Scientist: The target is a LuxR family regulatory protein from Lentzea: MRELASTTTGLLVLVFAAHAEALVRHDPAGLAEVASRFEEAGFLLHAAEAAAESGDRVLFGQLIGACEGARTPALARTSLVPLTQREREVAVLAARGLTNRRIAESLVILVRTVDNHLSHAYAKLGIATRGELVPLFADDLAGRG

The starting minibinder is: NPPAKSITKEELLKLLLKRAAVSIEYFNEYQRNGPSRRSRELFREGYRLRDEVYEGREKYKKQ

Predicted starting complex, target first:
Amino acid sequence: MRELASTTTGLLVLVFAAHAEALVRHDPAGLAEVASRFEEAGFLLHAAEAAAESGDRVLFGQLIGACEGARTPALARTSLVPLTQREREVAVLAARGLTNRRIAESLVILVRTVDNHLSHAYAKLGIATRGELVPLFADDLAGRG
Amino acid sequence: NPPAKSITKEELLKLLLKRAAVSIEYFNEYQRNGPSRRSRELFREGYRLRDEVYEGREKYKKQ
Repeated sequence: MRELASTTTGLLVLVFAAHAEALVRHDPAGLAEVASRFEEAGFLLHAAEAAAESGDRVLFGQLIGACEGARTPALARTSLVPLTQREREVAVLAARGLTNRRIAESLVILVRTVDNHLSHAYAKLGIATRGELVPLFADDLAGRG
Repeated sequence: NPPAKSITKEELLKLLLKRAAVSIEYFNEYQRNGPSRRSRELFREGYRLRDEVYEGREKYKKQ
């Protein structure tokens, strides 16, 4: 069933398989273990997702804190966590180059609220900088997609 | 008209594995080439699949 083919890819396949199995079996302990494996592999957002699924709020808080404090190297190895509708709206506008003030005006919300949405979006997307939004939302920038 | 709001174990597993394959491919592409047309395509595909997996998981829990 498992293959030890190469280094990183082989390990990732095993971790993702364990994640799927634990979800289907409703296995909280397995999900917490998978969260640690994702963290070791640098998939911090996947780690946070698995921790949330496990119900271990302490582990979840630690991983979310790590995502918020992470810089480029750790974030280059992340993948997606669901954005809320508002977080996505703000992220798309930021990727288009609008300032936070312009975004706040466009959405009729406070600038501080825009800041909070972006902070949460960065954590969920596993990025640290505004510039990293551009490649993540390229299809949205090109139009309806 | 849509079917019942349920998902089989096999359907959920297929979604999970499809997302996993895309996530791994995105990781490899980004590590090798950085931002690129292919990495953007993989990211967007992973983003759609993440939402599908989340909804599929919620349906699976509720049945």

Colleague: Every structure here is computed, and every effect comes from comparing predicted interfaces rather than from measurement.

Scientist: The first variant is Y47Q/Y60V, both in the binder's second helix. What do those tyrosines touch, and what happens?

Colleague: Tyr47 grazes target Leu83 and Arg88. Tyr60 rests against target Val24 and His26 and hydrogen bonds to the Val24 backbone. The predicted effect is negative, with no reliable placement of the binder. Valine lacks tyrosine's reach and hydroxyl, a plausible cost, though either mutation could be responsible.

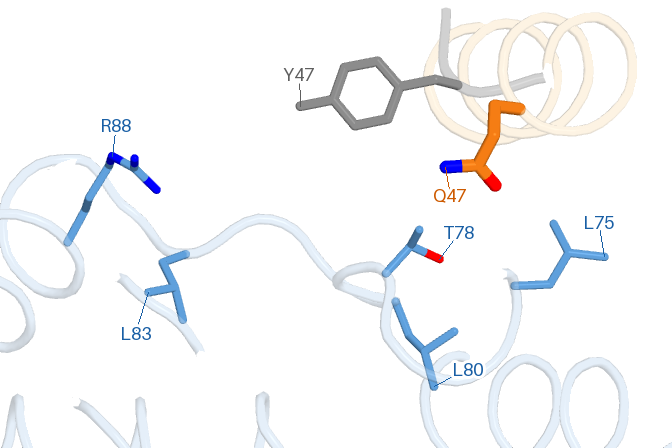
Y47Q near target Leu83 and Arg88, with the old side chain gray, the new one orange and target residues blue. Here and below, any dashes link polar atoms that lie close in one sampled model; the text goes by what most predictions agree on, which may be fewer bonds.

Scientist: What about F27H/Y60R, again on the starting design?

Colleague: Phe27, in the first helix, lies against target Thr8, Leu12, Phe43 and Arg77, while Tyr60 holds that backbone hydrogen bond. This too comes out negative, and the pose is uncertain. Flexible arginine may be a poor substitute for a ring lying over target Val24.

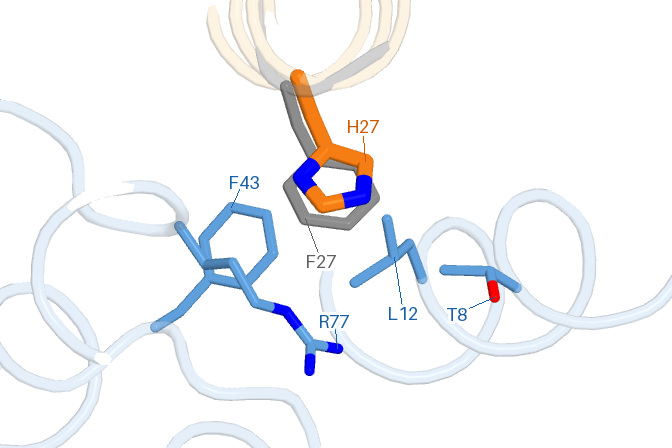
F27H overlaid on the earlier pose, with target Thr8, Leu12, Phe43 and Arg77.

Scientist: How does S23N/Y47V/D51I fare?

Colleague: Ser23, in the first helix, sits against target Phe16. In the second, Tyr47 has its light contacts and Asp51 brushes target Pro82. The effect is strongly negative, leaving no dependable pose. Asparagine might crowd target Phe16, while valine and isoleucine, both branched near the backbone, might weaken the helix.

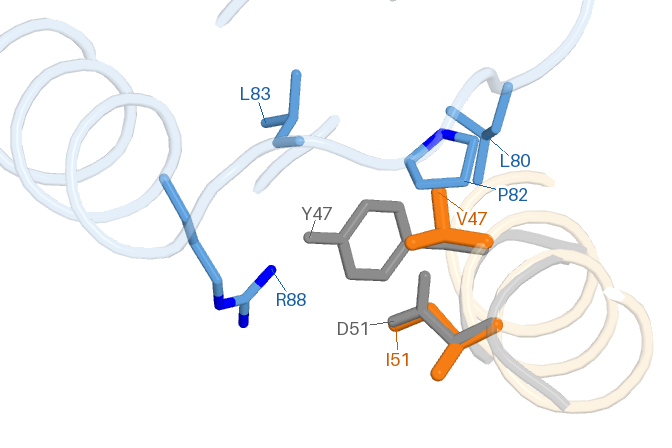
Y47V and D51I overlaid on the earlier pose, near target Pro82, Leu83 and Arg88.

Scientist: F27Q/R40I replaces the Phe27 ring and second-helix Arg40, which just reaches target Pro135. What follows?

Colleague: The effect is about neutral, so the starting design remains the running best. The binder shifts: Gln27 touches only target Phe43, Ile40 meets target His120, and Tyr60 loses its backbone hydrogen bond. Gains and losses may cancel.

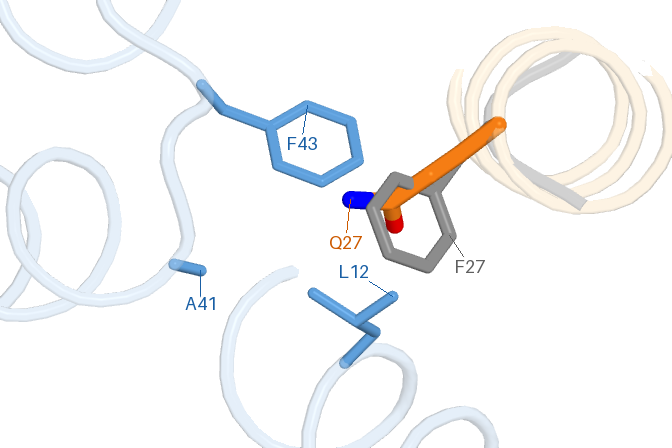
F27Q near target Leu12, Ala41 and Phe43, with the old binder overlaid on the new pose.

Scientist: And R19Y/R50Y, one in each helix?

Colleague: Arg19 lies against target His46, hydrogen bonds to it and forms a salt bridge with Glu49. Arg50 contacts target Val81 and bonds to its backbone. The predicted effect is negative, with no trustworthy pose. Neutral tyrosine cannot preserve the salt bridge, which may be part of the cost.

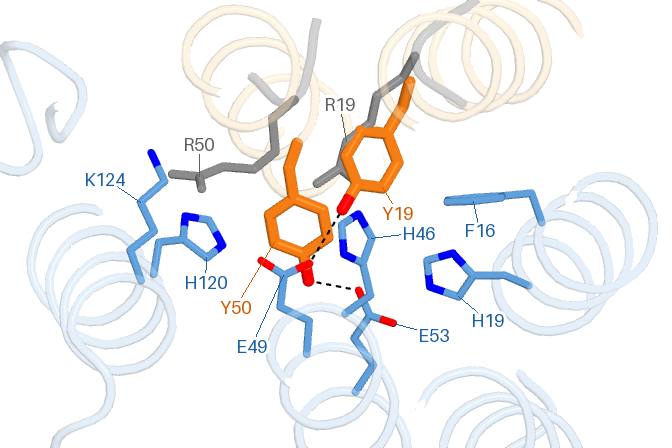
R19Y and R50Y, with target residues including Phe16, His46, Glu49 and Glu53.

Scientist: What happens with F27H/D51P?

Colleague: Phe27 covers the patch around target Leu12 and Phe43, and Asp51 skims target Pro82. The effect is positive, making this the running best. In a shifted pose, His27 keeps target Leu12 and Phe43, Pro51 settles against target Pro82, and binder Leu13 loses target Ala20. Proline offers a nonpolar surface and may bend the helix usefully, but neither mutation is isolated. Since His27 is tolerated here, Y60R looks the likelier problem in F27H/Y60R.

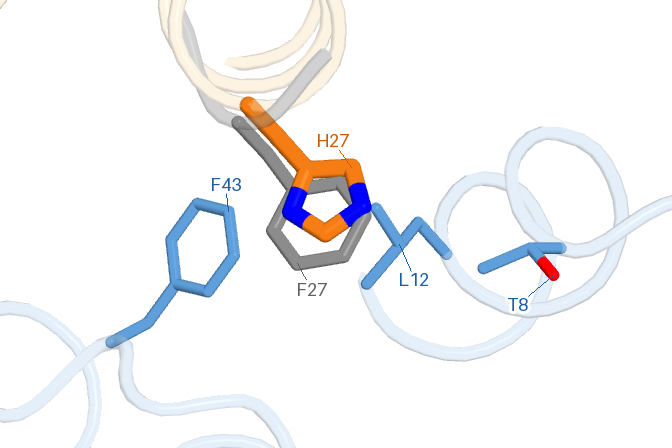
F27H near target Thr8, Leu12 and Phe43, with the old binder overlaid on the new pose.

Scientist: On that design, what does L13Y/A20R do?

Colleague: Both sit in the first helix, Leu13 against target Val24 and Ala20 against target Phe16. The result is a large negative effect, and the binder cannot be placed with confidence. Alanine probably lets the helix approach the Phe16 ring closely, leaving little room for arginine.

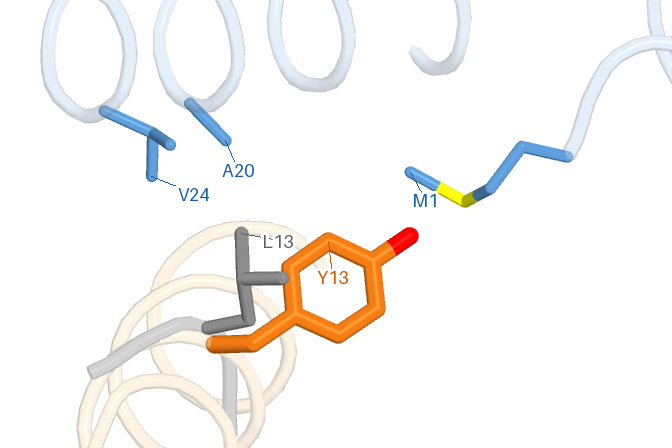
L13Y overlaid on the earlier pose, with target Met1, Ala20 and Val24.

Scientist: And R19Y/I24T, in the same helix?

Colleague: Arg19 contacts target His46 and pairs with Glu49, while Ile24 nestles among target Leu12, Val13 and Phe16. The prediction is sharply negative, without a reliable pose. Removing a charge pair and putting a smaller, polar residue on a hydrophobic patch could both hurt.

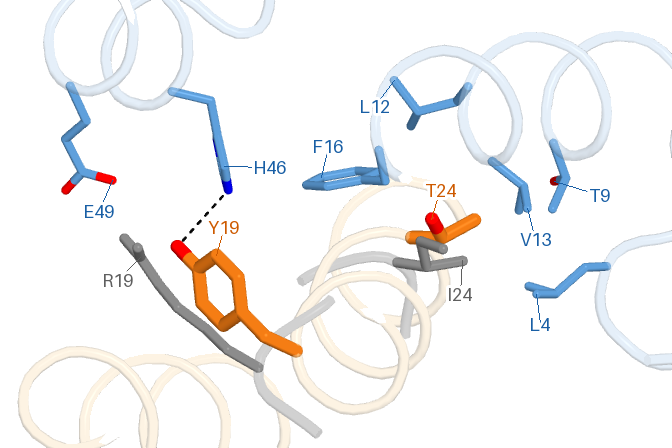
R19Y and I24T, with target Leu12, Val13, Phe16, His46 and Glu49.

Scientist: How about L12A/E55S?

Colleague: Binder Leu12, in the first helix, only grazes target Val24, and Glu55, in the second, has no consistent target contact. The effect is strongly negative, and the pose is unresolved. Those contacts don't explain so large a loss; the binder's own fold may be affected.

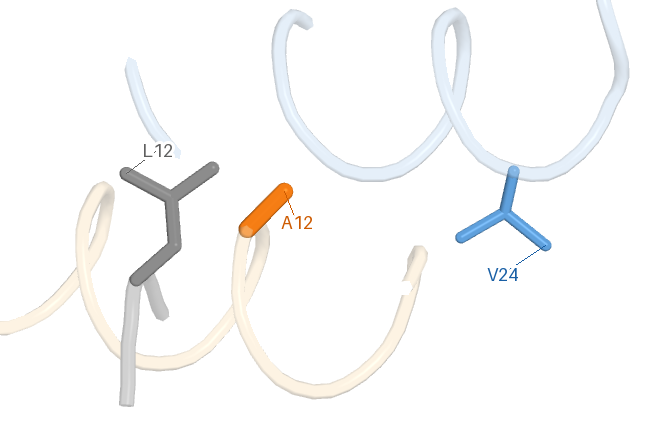
L12A beside target Val24.

Scientist: What comes of S6Y/F43W?

Colleague: In the running best, neither loop residue Ser6 nor the binder's own Phe43, in the second helix, touches the target steadily. The predicted effect is positive, and both mutations carry forward. Tyr6 still has no steady contact, and Trp43 just brushes target Ser79. A larger ring might fill space at the edge, but the contacts leave the gain largely unexplained.

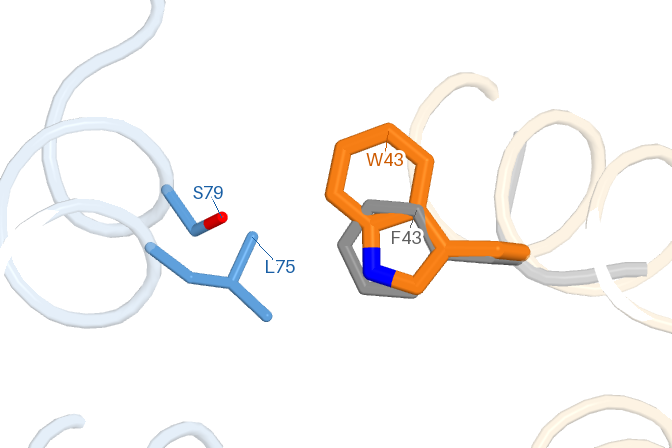
F43W near target Leu75 and Ser79, with the old binder overlaid on the new pose.

Scientist: What about L17M/A20G, in the first helix?

Colleague: Leu17 has no lasting target contact, and binder Ala20 faces target Phe16. This pair has a large negative effect and yields no dependable pose. Glycine removes the methyl group touching the ring and tends to loosen helices, so I suspect A20G.

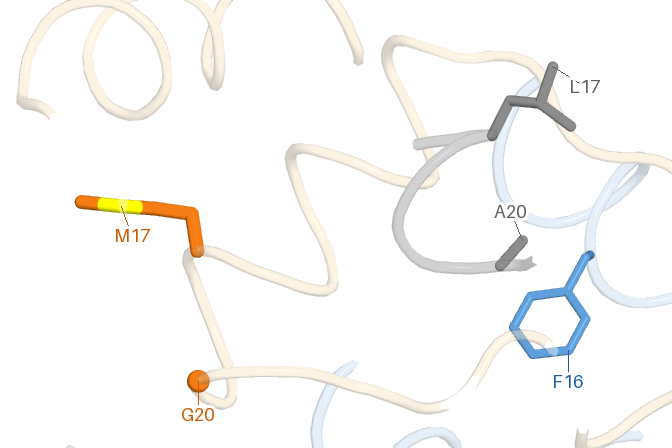
L17M and A20G overlaid on the earlier pose, with target Phe16.

Scientist: And A21G/R57K?

Colleague: First-helix Ala21 makes no steady contact. Second-helix Arg57 lies along target Leu23 and forms a salt bridge with Glu53. Again the effect is strongly negative and the placement uncertain. Lysine keeps the charge, so helix destabilization by glycine seems the likelier cause.

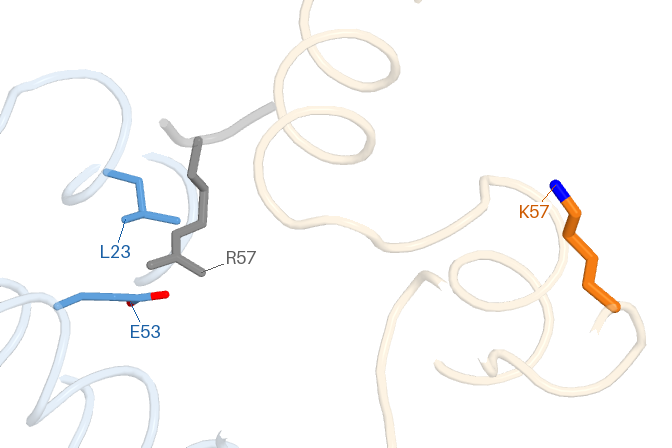
R57K overlaid on the earlier pose, with target Leu23 and Glu53.

Scientist: A20F/I24V changes two residues touching target Phe16, with Ile24 also reaching target Leu12 and Val13. What is predicted?

Colleague: A large negative effect, with no convincing pose. Phenylalanine may collide with the target ring, and valine may underfill the patch. Variants with arginine, glycine and phenylalanine at binder position 20 all fare badly, suggesting an alanine-sized space, although each carries a second mutation.

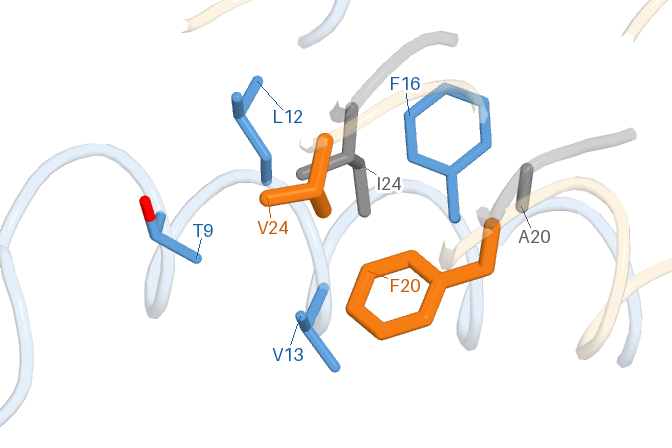
A20F and I24V overlaid on the earlier pose, with target Thr9, Leu12, Val13 and Phe16.

Scientist: How does R19E/Y47L compare?

Colleague: Arg19 engages target His46 and Glu49, and Tyr47 now rests on target Ser79. The effect is heavily negative. The binder moves, and Glu19 hydrogen bonds to target His46 but has no salt bridge. Leu47 makes no steady contact, and binder Arg50 loses a hydrogen bond to the target's Leu80 backbone. Glutamate may be repelled by Glu49, and, like tyrosine earlier, it removes an apparently useful positive charge.

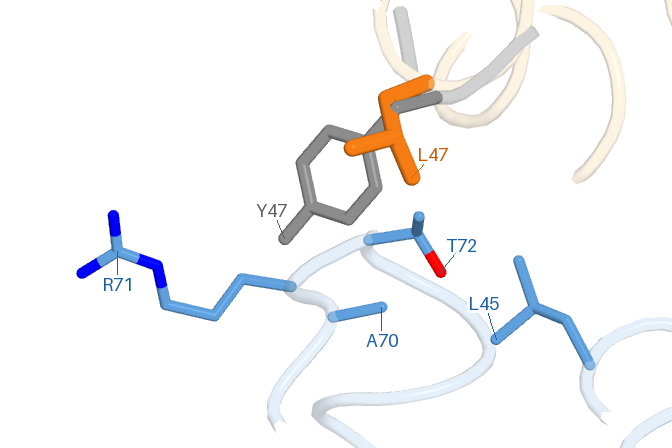
Y47L with target Leu45, Ala70, Arg71 and Thr72, the old binder overlaid on the new pose.

Scientist: What does L13K/L17M/R57K do?

Colleague: Leu13 touches target Val24, Leu17 has no steady partner, and Arg57 meets target Leu23 and Glu53. The effect is positive, and this becomes the running best. Lys13 keeps target Val24 and adds a salt bridge to Glu21, Met17 reaches target Phe16 and Ala17, and Lys57 retains both partners. As the pose shifts, binder His27 loses target Thr8, and Arg50 loses its links to target Glu49 and the Leu80 backbone.

The new charge pair and hydrophobic contacts plausibly outweigh those losses, though credit can't be divided. Finding Met17 and Lys57 tolerated also points toward the glycines as the trouble in their earlier pairings.

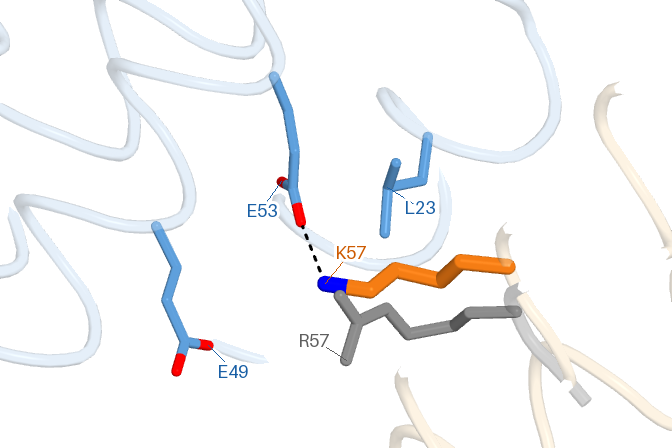
R57K with target Leu23, Glu49 and Glu53.

Scientist: And M17R/Y54R on that design?

Colleague: Met17 lies against target Phe16 and Ala17, while second-helix Tyr54 has no steady contact. The predicted effect is negative. The pose shifts and neither arginine finds a consistent partner, although binder Arg50 regains its salt bridge with target Glu49. A charged side chain probably suits that nonpolar surface less well than methionine.

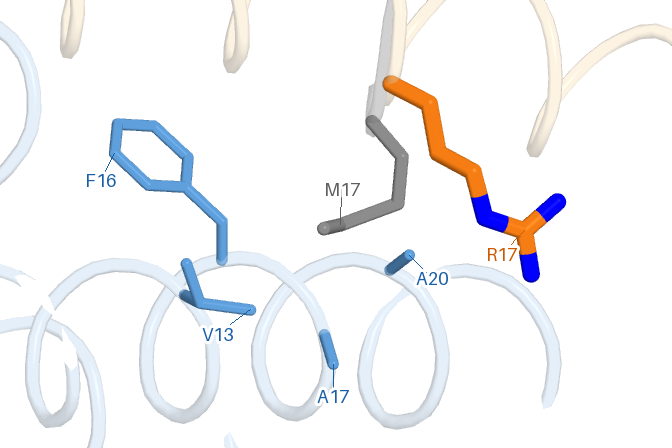
M17R with target Val13, Phe16, Ala17 and Ala20.

Scientist: Which design is best overall?

Colleague: The one carrying S6Y/L13K/L17M/F27H/F43W/D51P/R57K. Relative to the start, its predicted effect is strongly positive, and its interface is modelled with confidence. Its sequence is: NPPAKYITKEELKKLLMKRAAVSIEYHNEYQRNGPSRRSRELWREGYRLRPEVYEGKEKYKKQ

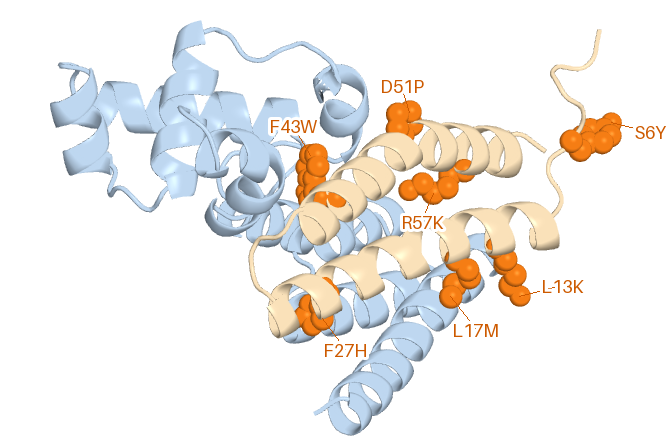
The final complex, with the target pale blue, the binder pale orange and side chains that differ from the start as orange spheres.

Scientist: So what does this target want from a binder?

Colleague: The predictions favor a first helix fitted closely around target Phe16, with small Ala20 and Ser23 and hydrophobic Met17 and Ile24. Ser23 also hydrogen bonds to target His46, and Asn28 to target Thr9, while binder Leu16 covers target Ala20 and Leu23. They favor positive charges facing the target's glutamates: Lys13 for Glu21, Arg19 for Glu49, and lysine or arginine at 57 for Glu53.

In the second helix, Tyr60 supplies a ring and a hydrogen bond at target Val24. In the final model, Trp43 lies against target Leu125 and Leu136, and Arg40 and Arg44 bond to the target backbone at Pro135 and Leu136. Binder position 27, beside target Phe43, seems more permissive.

Because the mutations come in groups, the cautions are inferences. The predictions disfavor glycine in the first helix, bulk at binder position 20, a smaller residue at 24, arginine at 17, and giving up either the positive charge at 19 or the tyrosine at 60.